Fitting a nanobody to the surface of a glyoxalase

The patch this nanobody covers on its target, a glyoxalase from Bacteroidota, centers on a strand carrying both acidic and hydrophobic side chains. Around it lie a lysine on a helix, an aspartate in one loop and a proline in another. Every structure and binding effect described here is computed rather than measured.

The target sequence is: MNMKVNGILESALYFDDIEEAASFYKNLFDFETLIQNERLIALNIADKQVLLLFKKESSLSPITLPGGGIIPPHDGSGPVHIAFSISSDSYDDWLTRLANHHIETESTVEFNEGRSIYFRDPGNHLVELATPGIWKGLD

The starting nanobody is: QVQLVESGGGLVQAGGSLRLSCAASGITISDLMMAWYRQDPGKQRALVARINIDDSTKYDDSVKGRFTISRDNAKNTVHLQMNSLKPEDTAVYYCNAYDFLYREDYWGQGTQVTVSS

Co-folded model of the target and the binder:
């Protein structure tokens, strides 16, 4: 039996206003909502990963689950960075979609054979859309 | 105590329609992913349709365009409208509720759908 991880399952971003953050990501990316309460909103990313939008300072105490398990405390601040992969042939469509949503493209860059688009979410976190080729041999 | 109770199954001729209902008690479905699964003899349950808390939906390819999942949070019920039924739709259909926050999974007892040719 080989012990190895299968990938990054969850990413967490922290906000003062998670409803605003969720609206931003859902309107832009059409992600579906898995959890929604006053502490967090969880979004389904391509049926493979979860993006967690936590309200800042709302998870500083342990959470006891109904079966008795404990989720330890955590918190975060920003601005931090997250990247979503997109196909190379959708790059220009994403530039157009960002413009149609009135989202300023802060930067575009090329790395190796890939291209990236950088912009900000409502929490001022740096969001990247990246095509294949950014990480040679990995994407 | 949480209960999911299915109704609306039965015998119908090919081309016909059925509306399955799932009434939930002991839990509020507004925060849950609701789904319908089917089970054929000797096989694992397979997803037919799901509806998430934001009303986004997903369907198995074999039923897309013929089946519609919906929820009524005020009545605490979920439905599966089954149109243009085919003999291959014959199965036991199960209501499922999943709470992503607490990782809790609930199942109904199932209702038989039989489509005659």
């Amino acid at each position: 039996m080989n012990m190895k991880v299968n990938g990054i399952l969850e990413s967490a971003l922290y906000f003062d206003d998670i409803e605003e953050a969720a609206s931003f990501y859902k309107n832009l990316f059409d992600f579906e909502t898995l959890i929604q309460n006053e502490r967090l909103i969880a979004l389904n990313i391509a049926d493979k990963q979860v993006l967690l939008l936590f309200k800042k300072e709302s998870s500083l105490s342990p959470i006891t689950l109904p079966g008795g398990g404990i989720i330890p405390p955590h918190d975060g601040s920003g601005p931090v960075h997250i990247a979503f992969s997109i196909s190379s042939d959708s790059y220009d469509d994403w530039l157009t979609r960002l413009a149609n949503h009135h989202i300023e493209t802060e930067s575009t860059v090329e790395f190796n054979e890939g291209r990236s688009i950088y912009f900000r979410d409502p929490g001022n976190h740096l969001v990247e859309l990246a095509t294949p080729g950014i990480w040679k041999g990995l994407d | 105590q949480v209960q999911l109770v299915e109704s609306g199954g039965g015998l119908v001729q090919a081309g016909g329609s059925l509306r399955l209902s799932c009434a939930a008690s002991g839990i509020t479905i507004s925060d849950l992913m609701m789904a319908w699964y089917r089970q054929d003899p000797g096989k694992q349950r397979a997803l037919v349709a799901r509806i998430n808390i934001d009303d986004s939906t997903k369907y198995d390819d074999s039923v897309k365009g013929r089946f519609t999942i919906s929820r009524d949070n005020a009545k605490n019920t979920v439905h599966l409208q089954m149109n243009s039924l085919k003999p291959e739709d014959t199965a036991v259909y199960y209501c499922n509720a999943y709470d992503f926050l607490y990782r809790e999974d609930y199942w109904g007892q199932g209702t038989q759908v039989t489509v005659s040719s």

Numbering runs sequentially along each chain, without an antibody scheme. Each variant is built on the baseline, the best design so far, and compared with it. Mutations are always in the binder.

Suppose M33R+E104L were introduced, where M33 in CDR1 has no steady target contact and E104 in CDR3 rests against the target's P66. What would happen to binding? It would likely improve, and both mutations enter the baseline. R33 makes no steady contact either, while L104 stays on P66. Elsewhere, the binder's S56 settles against the target's E32, and its Y102 loses the target's L65. Leucine plausibly suits a nonpolar proline ring better than glutamate does, but the gain cannot be assigned to either mutation alone.

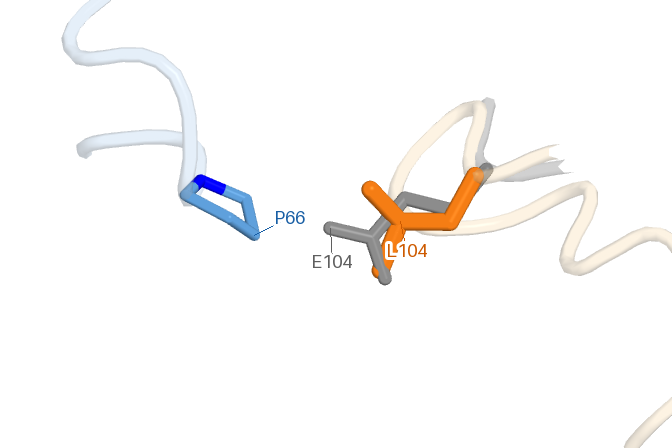
E104L beside the target's P66, with the old side chain in gray, the new one in orange and target residues in blue. These views use one predicted model apiece and draw its polar contacts as dashes; some don't hold up in repeat predictions, and the text doesn't count them.

In CDR2, D54 forms a salt bridge with the target's K26, lies against its T33 and hydrogen bonds to that residue's backbone, while K58 pairs with the target's D47. Is D54I+K58R an upgrade or a downgrade? A large predicted downgrade, with no reliable placement of the binder. Arginine keeps the charge at 58, whereas isoleucine can reproduce neither the salt bridge nor the hydrogen bond at 54. That makes D54I the likelier cause, though this pair cannot establish it.

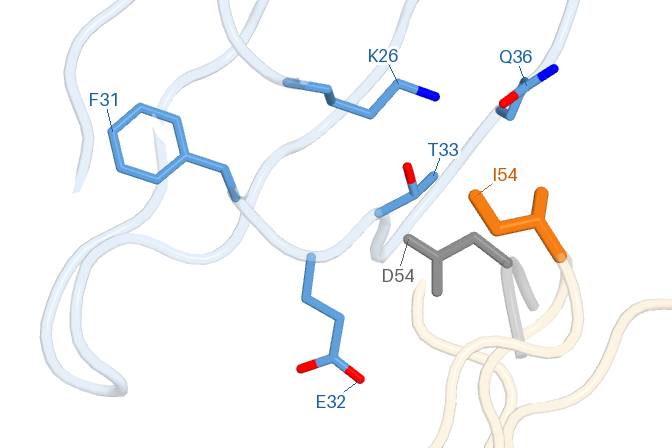
D54I with the target's K26, F31, E32, T33 and Q36.

Is L101I, which changes a CDR3 leucine lying against the target's I35, harmful or helpful to the complex? Harmful, the prediction says. Isoleucine still touches I35, so the contacts do not explain the loss. It branches closer to the backbone than leucine does, which may fit this spot less comfortably.

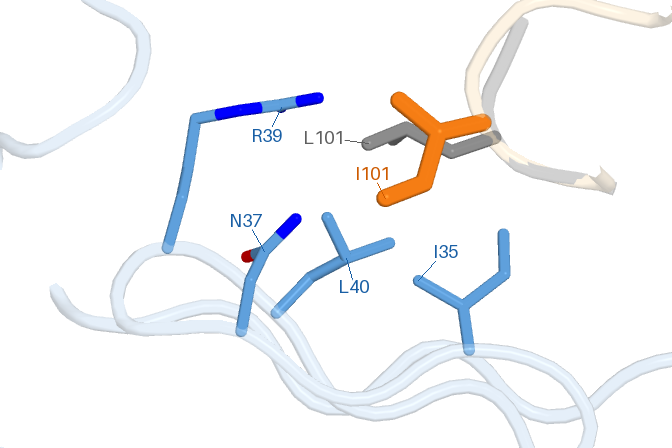
L101I with the target's I35, N37, R39 and L40.

Next door, F100 covers the target's L34 and I35. Verdict on F100V? Strongly detrimental in the model, which no longer settles on a convincing complex. Valine is hydrophobic but much smaller than phenylalanine, and probably cannot replace a broad ring spread over this part of the strand.

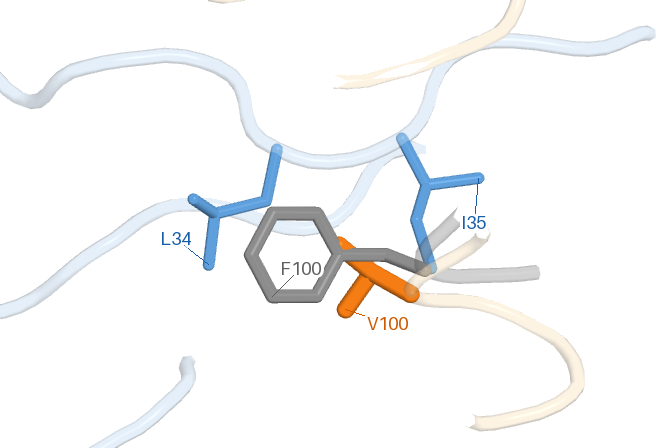
F100V with the target's L34 and I35.

T57 in CDR2 only grazes the target's E32, and L101 sits on its I35. What would T57P+L101E do to binding? It would probably weaken it. P57 stays at the fringe of E32. E101 keeps the I35 contact and adds a hydrogen bond to the target's N37 and a salt bridge to its R39. Those additions may not repay the cost of stripping water from a charge beside I35, or proline may strain CDR2.

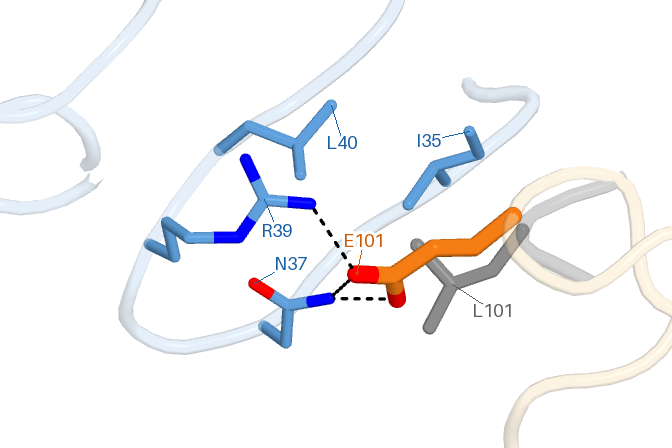
L101E with the target's I35, N37, R39 and L40.

Is F100Y, which adds a hydroxyl to the ring over the target's L34 and I35, an upgrade or a downgrade? Neither; it is a predicted sideways move, and the baseline keeps phenylalanine. Tyrosine covers the same residues. The ring seems to do the work, with the hydroxyl tolerated but adding nothing evident.

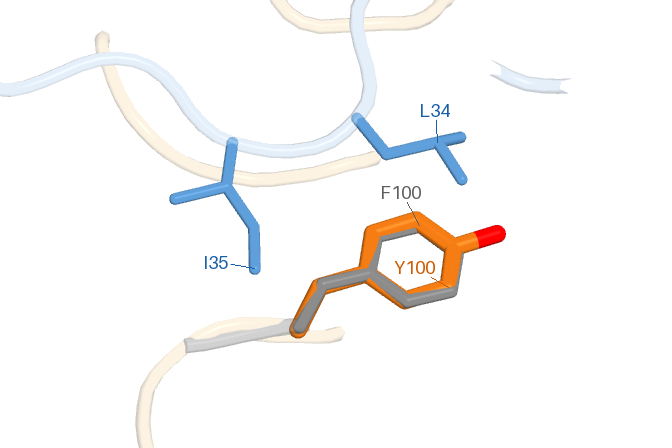
F100Y with the target's L34 and I35.

L104 leans on the target's P66. Is L104I harmful or helpful? Roughly neutral as modelled, so leucine stays. Isoleucine has no steady contact with the target, which suggests that touching P66 from this position contributes little. It also cautions against crediting that contact for the gain from M33R+E104L.

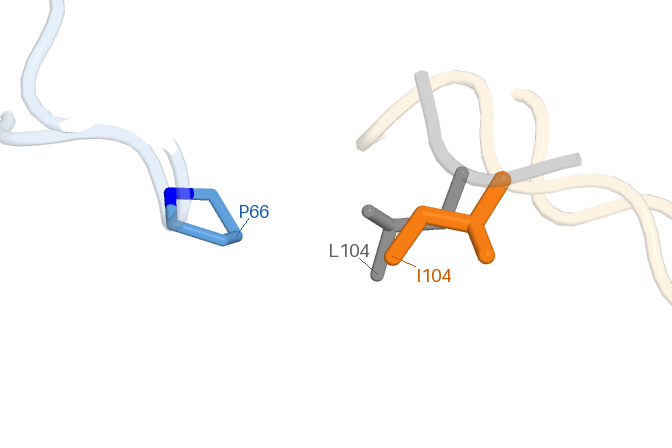
L104I with the target's P66.

Verdict on T57R+F100D, replacing the threonine at the edge of the target's E32 and the ring on its L34 and I35? Highly detrimental, by prediction. R57 finds no steady partner, while D100 remains against L34 and I35. The binder's Y102 regains the target's L65, and its S56 slips off E32. A small, charged side chain on a hydrophobic patch is the likely problem, although T57R may share the blame.

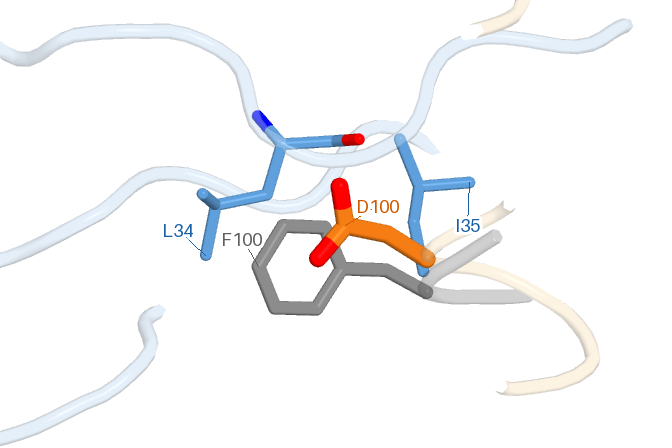
F100D with the target's L34 and I35.

Suppose F100L put a leucine in place of the ring on the target's L34 and I35. What would happen to binding? It would probably weaken a great deal, and the model cannot position the binder with confidence. Even a fairly large aliphatic side chain falls short. Taken with valine and tyrosine, this points to a need for the size and flat shape of an aromatic ring.

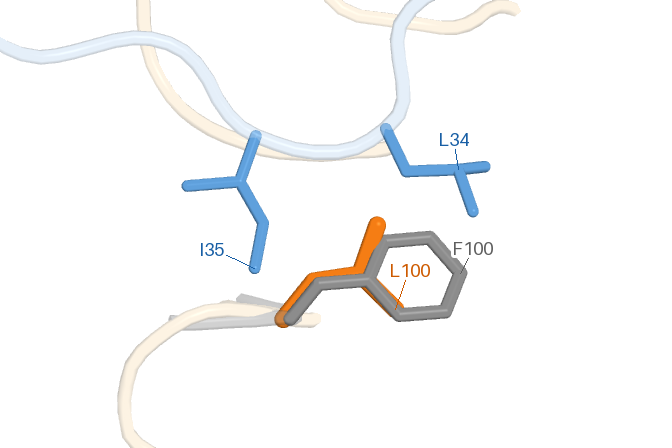
F100L with the target's L34 and I35.

N52 in CDR2 hydrogen bonds to the target's E32. Is N52L an upgrade or a downgrade? A predicted upgrade, and it joins M33R+E104L in the baseline. Leucine gives up the hydrogen bond but nestles against E32 and reaches the target's L34. The added nonpolar contact seems worth more, perhaps because E32 still has a charged partner in the binder's R50. With only one mutation, the credit here is clear.

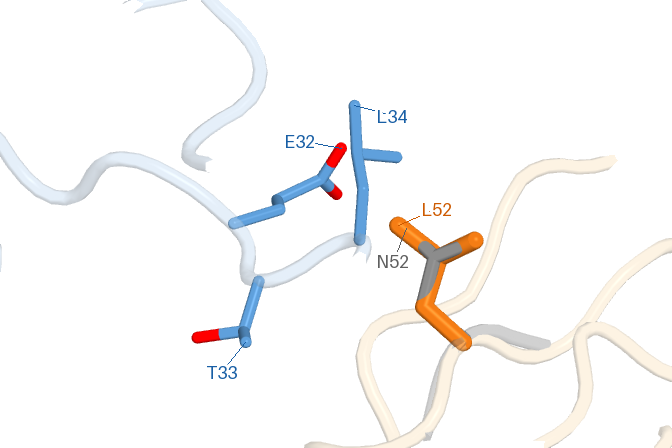
N52L with the target's E32, T33 and L34.

R50 in CDR2 forms salt bridges with the target's E32 and D47, and K58 also pairs with D47. Is R50N+K58R harmful or helpful? Very harmful in the prediction. N50 has no steady contact, while R58 now bridges both E32 and D47. Both acids still have a partner, yet that is not enough. They may need a positive charge from each position, or arginine may fit poorly at 58, where it is never tested alone.

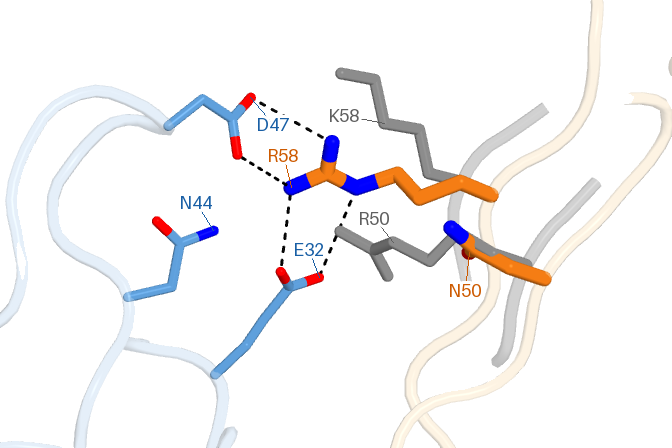
R50N+K58R with the target's E32, N44 and D47.

Verdict on L101E+L104P, which changes the leucines on the target's I35 and P66, respectively? Severely detrimental, as computed. E101 again touches I35 and bonds with the target's N37 and R39, while P104 has no steady contact. Over in CDR2, R50 loses its salt bridge to D47 and I53 loses contact with the target's L34. Proline may reshape CDR3 and shift the whole binder, but its effect cannot be separated from that of the glutamate.

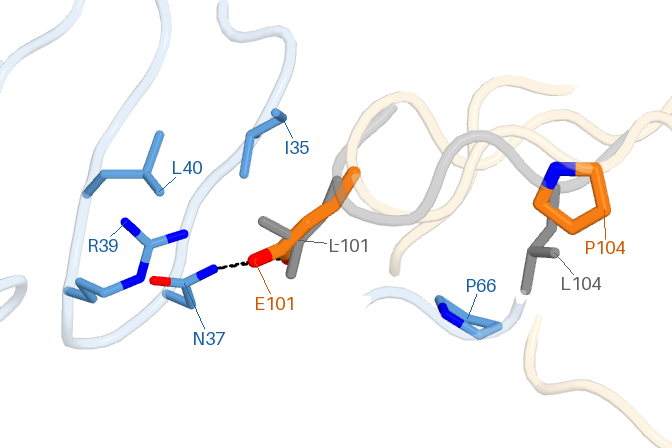
L101E+L104P with the target's I35, N37, R39, L40 and P66.

Suppose L101I were introduced now that the baseline carries L52, with L101 still on the target's I35. What would happen to binding? It would probably weaken, as before. I101 holds on to I35, but this time the binder's L104 comes away from the target's P66. A similar loss in both backgrounds supports a preference for leucine's shape, though the contacts leave the reason uncertain.

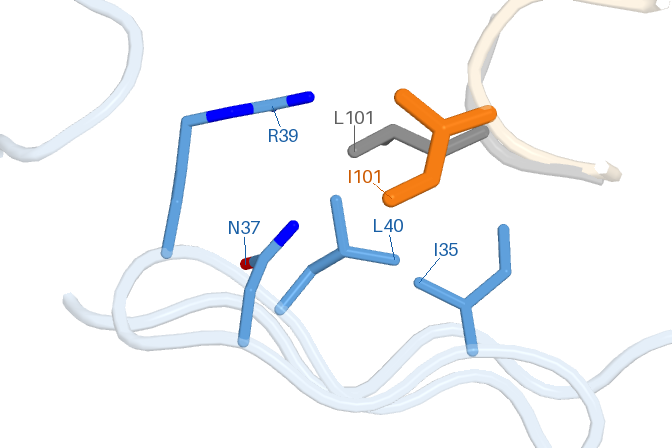
L101I with the target's I35, N37, R39 and L40.

F100 lies over the target's L34 and I35, and L104 meets its P66. Is F100Y+L104R an upgrade or a downgrade? Neither, by prediction, and the baseline stands. Y100 and R104 keep those contacts, and the binder's S56 gains a hydrogen bond to the target's E32. Since F100Y alone was about neutral earlier, position 104 appears to accept a positive charge, perhaps because arginine's long nonpolar stem can rest on the proline.

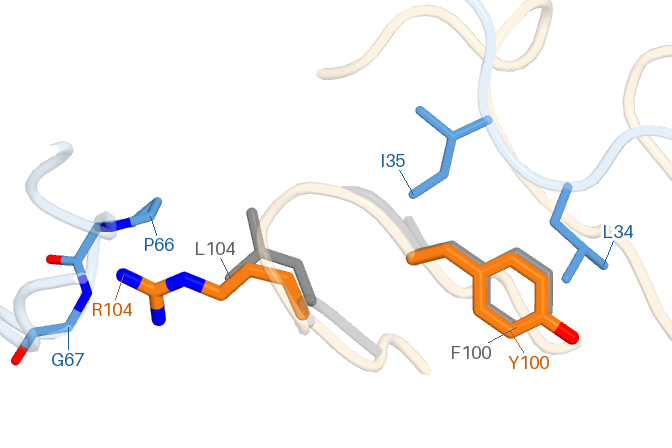
F100Y+L104R with the target's L34, I35, P66 and G67.

Is K58D, which reverses the charge of the lysine paired with the target's D47, harmful or helpful? It is predicted to be badly harmful. D58 places a negative charge close to D47, and the binder's R50 loses its own salt bridge to that residue. Repulsion has probably replaced attraction and disturbed the neighboring pairing as well.

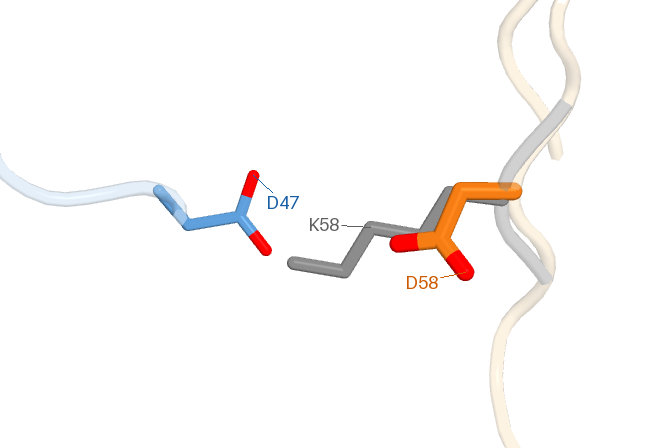
K58D with the target's D47.

D54 pairs with the target's K26, presses against its E32 and T33, and hydrogen bonds to the T33 backbone. Verdict on D54G? Strongly detrimental in the model. Glycine makes no steady contact, and the binder's neighboring I53 loses the target's L34. This mutation isolates position 54 and suggests that aspartate anchors CDR2 to the strand, consistent with the loss from D54I+K58R.

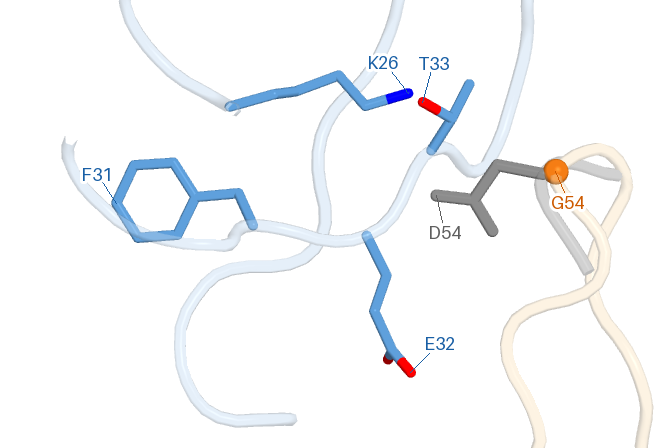
D54G with the target's K26, F31, E32 and T33.

The best design overall carries M33R+N52L+E104L. It is predicted to bind far better than the starting nanobody, with a confidently modelled interface.

Its sequence is: QVQLVESGGGLVQAGGSLRLSCAASGITISDLRMAWYRQDPGKQRALVARILIDDSTKYDDSVKGRFTISRDNAKNTVHLQMNSLKPEDTAVYYCNAYDFLYRLDYWGQGTQVTVSS

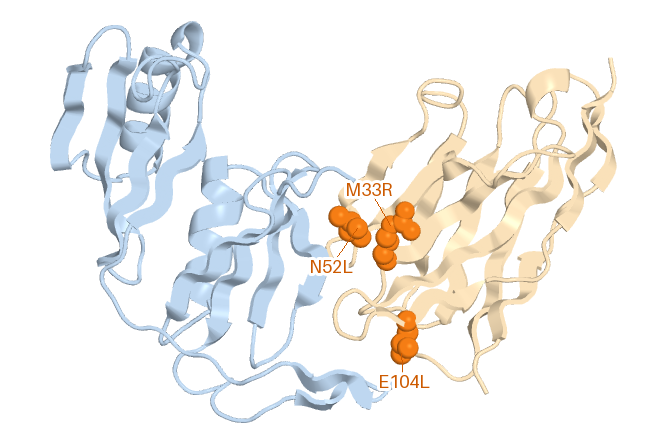
The whole final complex, with the target in pale blue, the binder in pale orange and side chains that differ from the start as orange spheres.

Against this target, the predictions favor charged anchors in CDR2 beside a closely fitted hydrophobic patch. The binder's R50 and K58 supply positive charge to the target's acidic E32 and D47, while its D54 pairs with K26 and grips the backbone of T33. Leucine is preferred to asparagine at binder position 52, where it reaches the target's L34. The binder's I53 lines the strand from T33 to Q36 and its Y102 touches P66, though neither is varied here.

In CDR3, the predictions favor an aromatic ring at 100, either phenylalanine or tyrosine, over the target's L34 and I35, and leucine at 101 against I35. Position 104 is more forgiving, with leucine, isoleucine and apparently arginine faring alike. They argue against a negative charge at 58, giving up D54, a smaller nonaromatic residue at 100 and isoleucine at 101. Removing R50, placing glutamate at 101 and introducing proline at 57 or 104 also look unfavorable, although each is seen only alongside another mutation.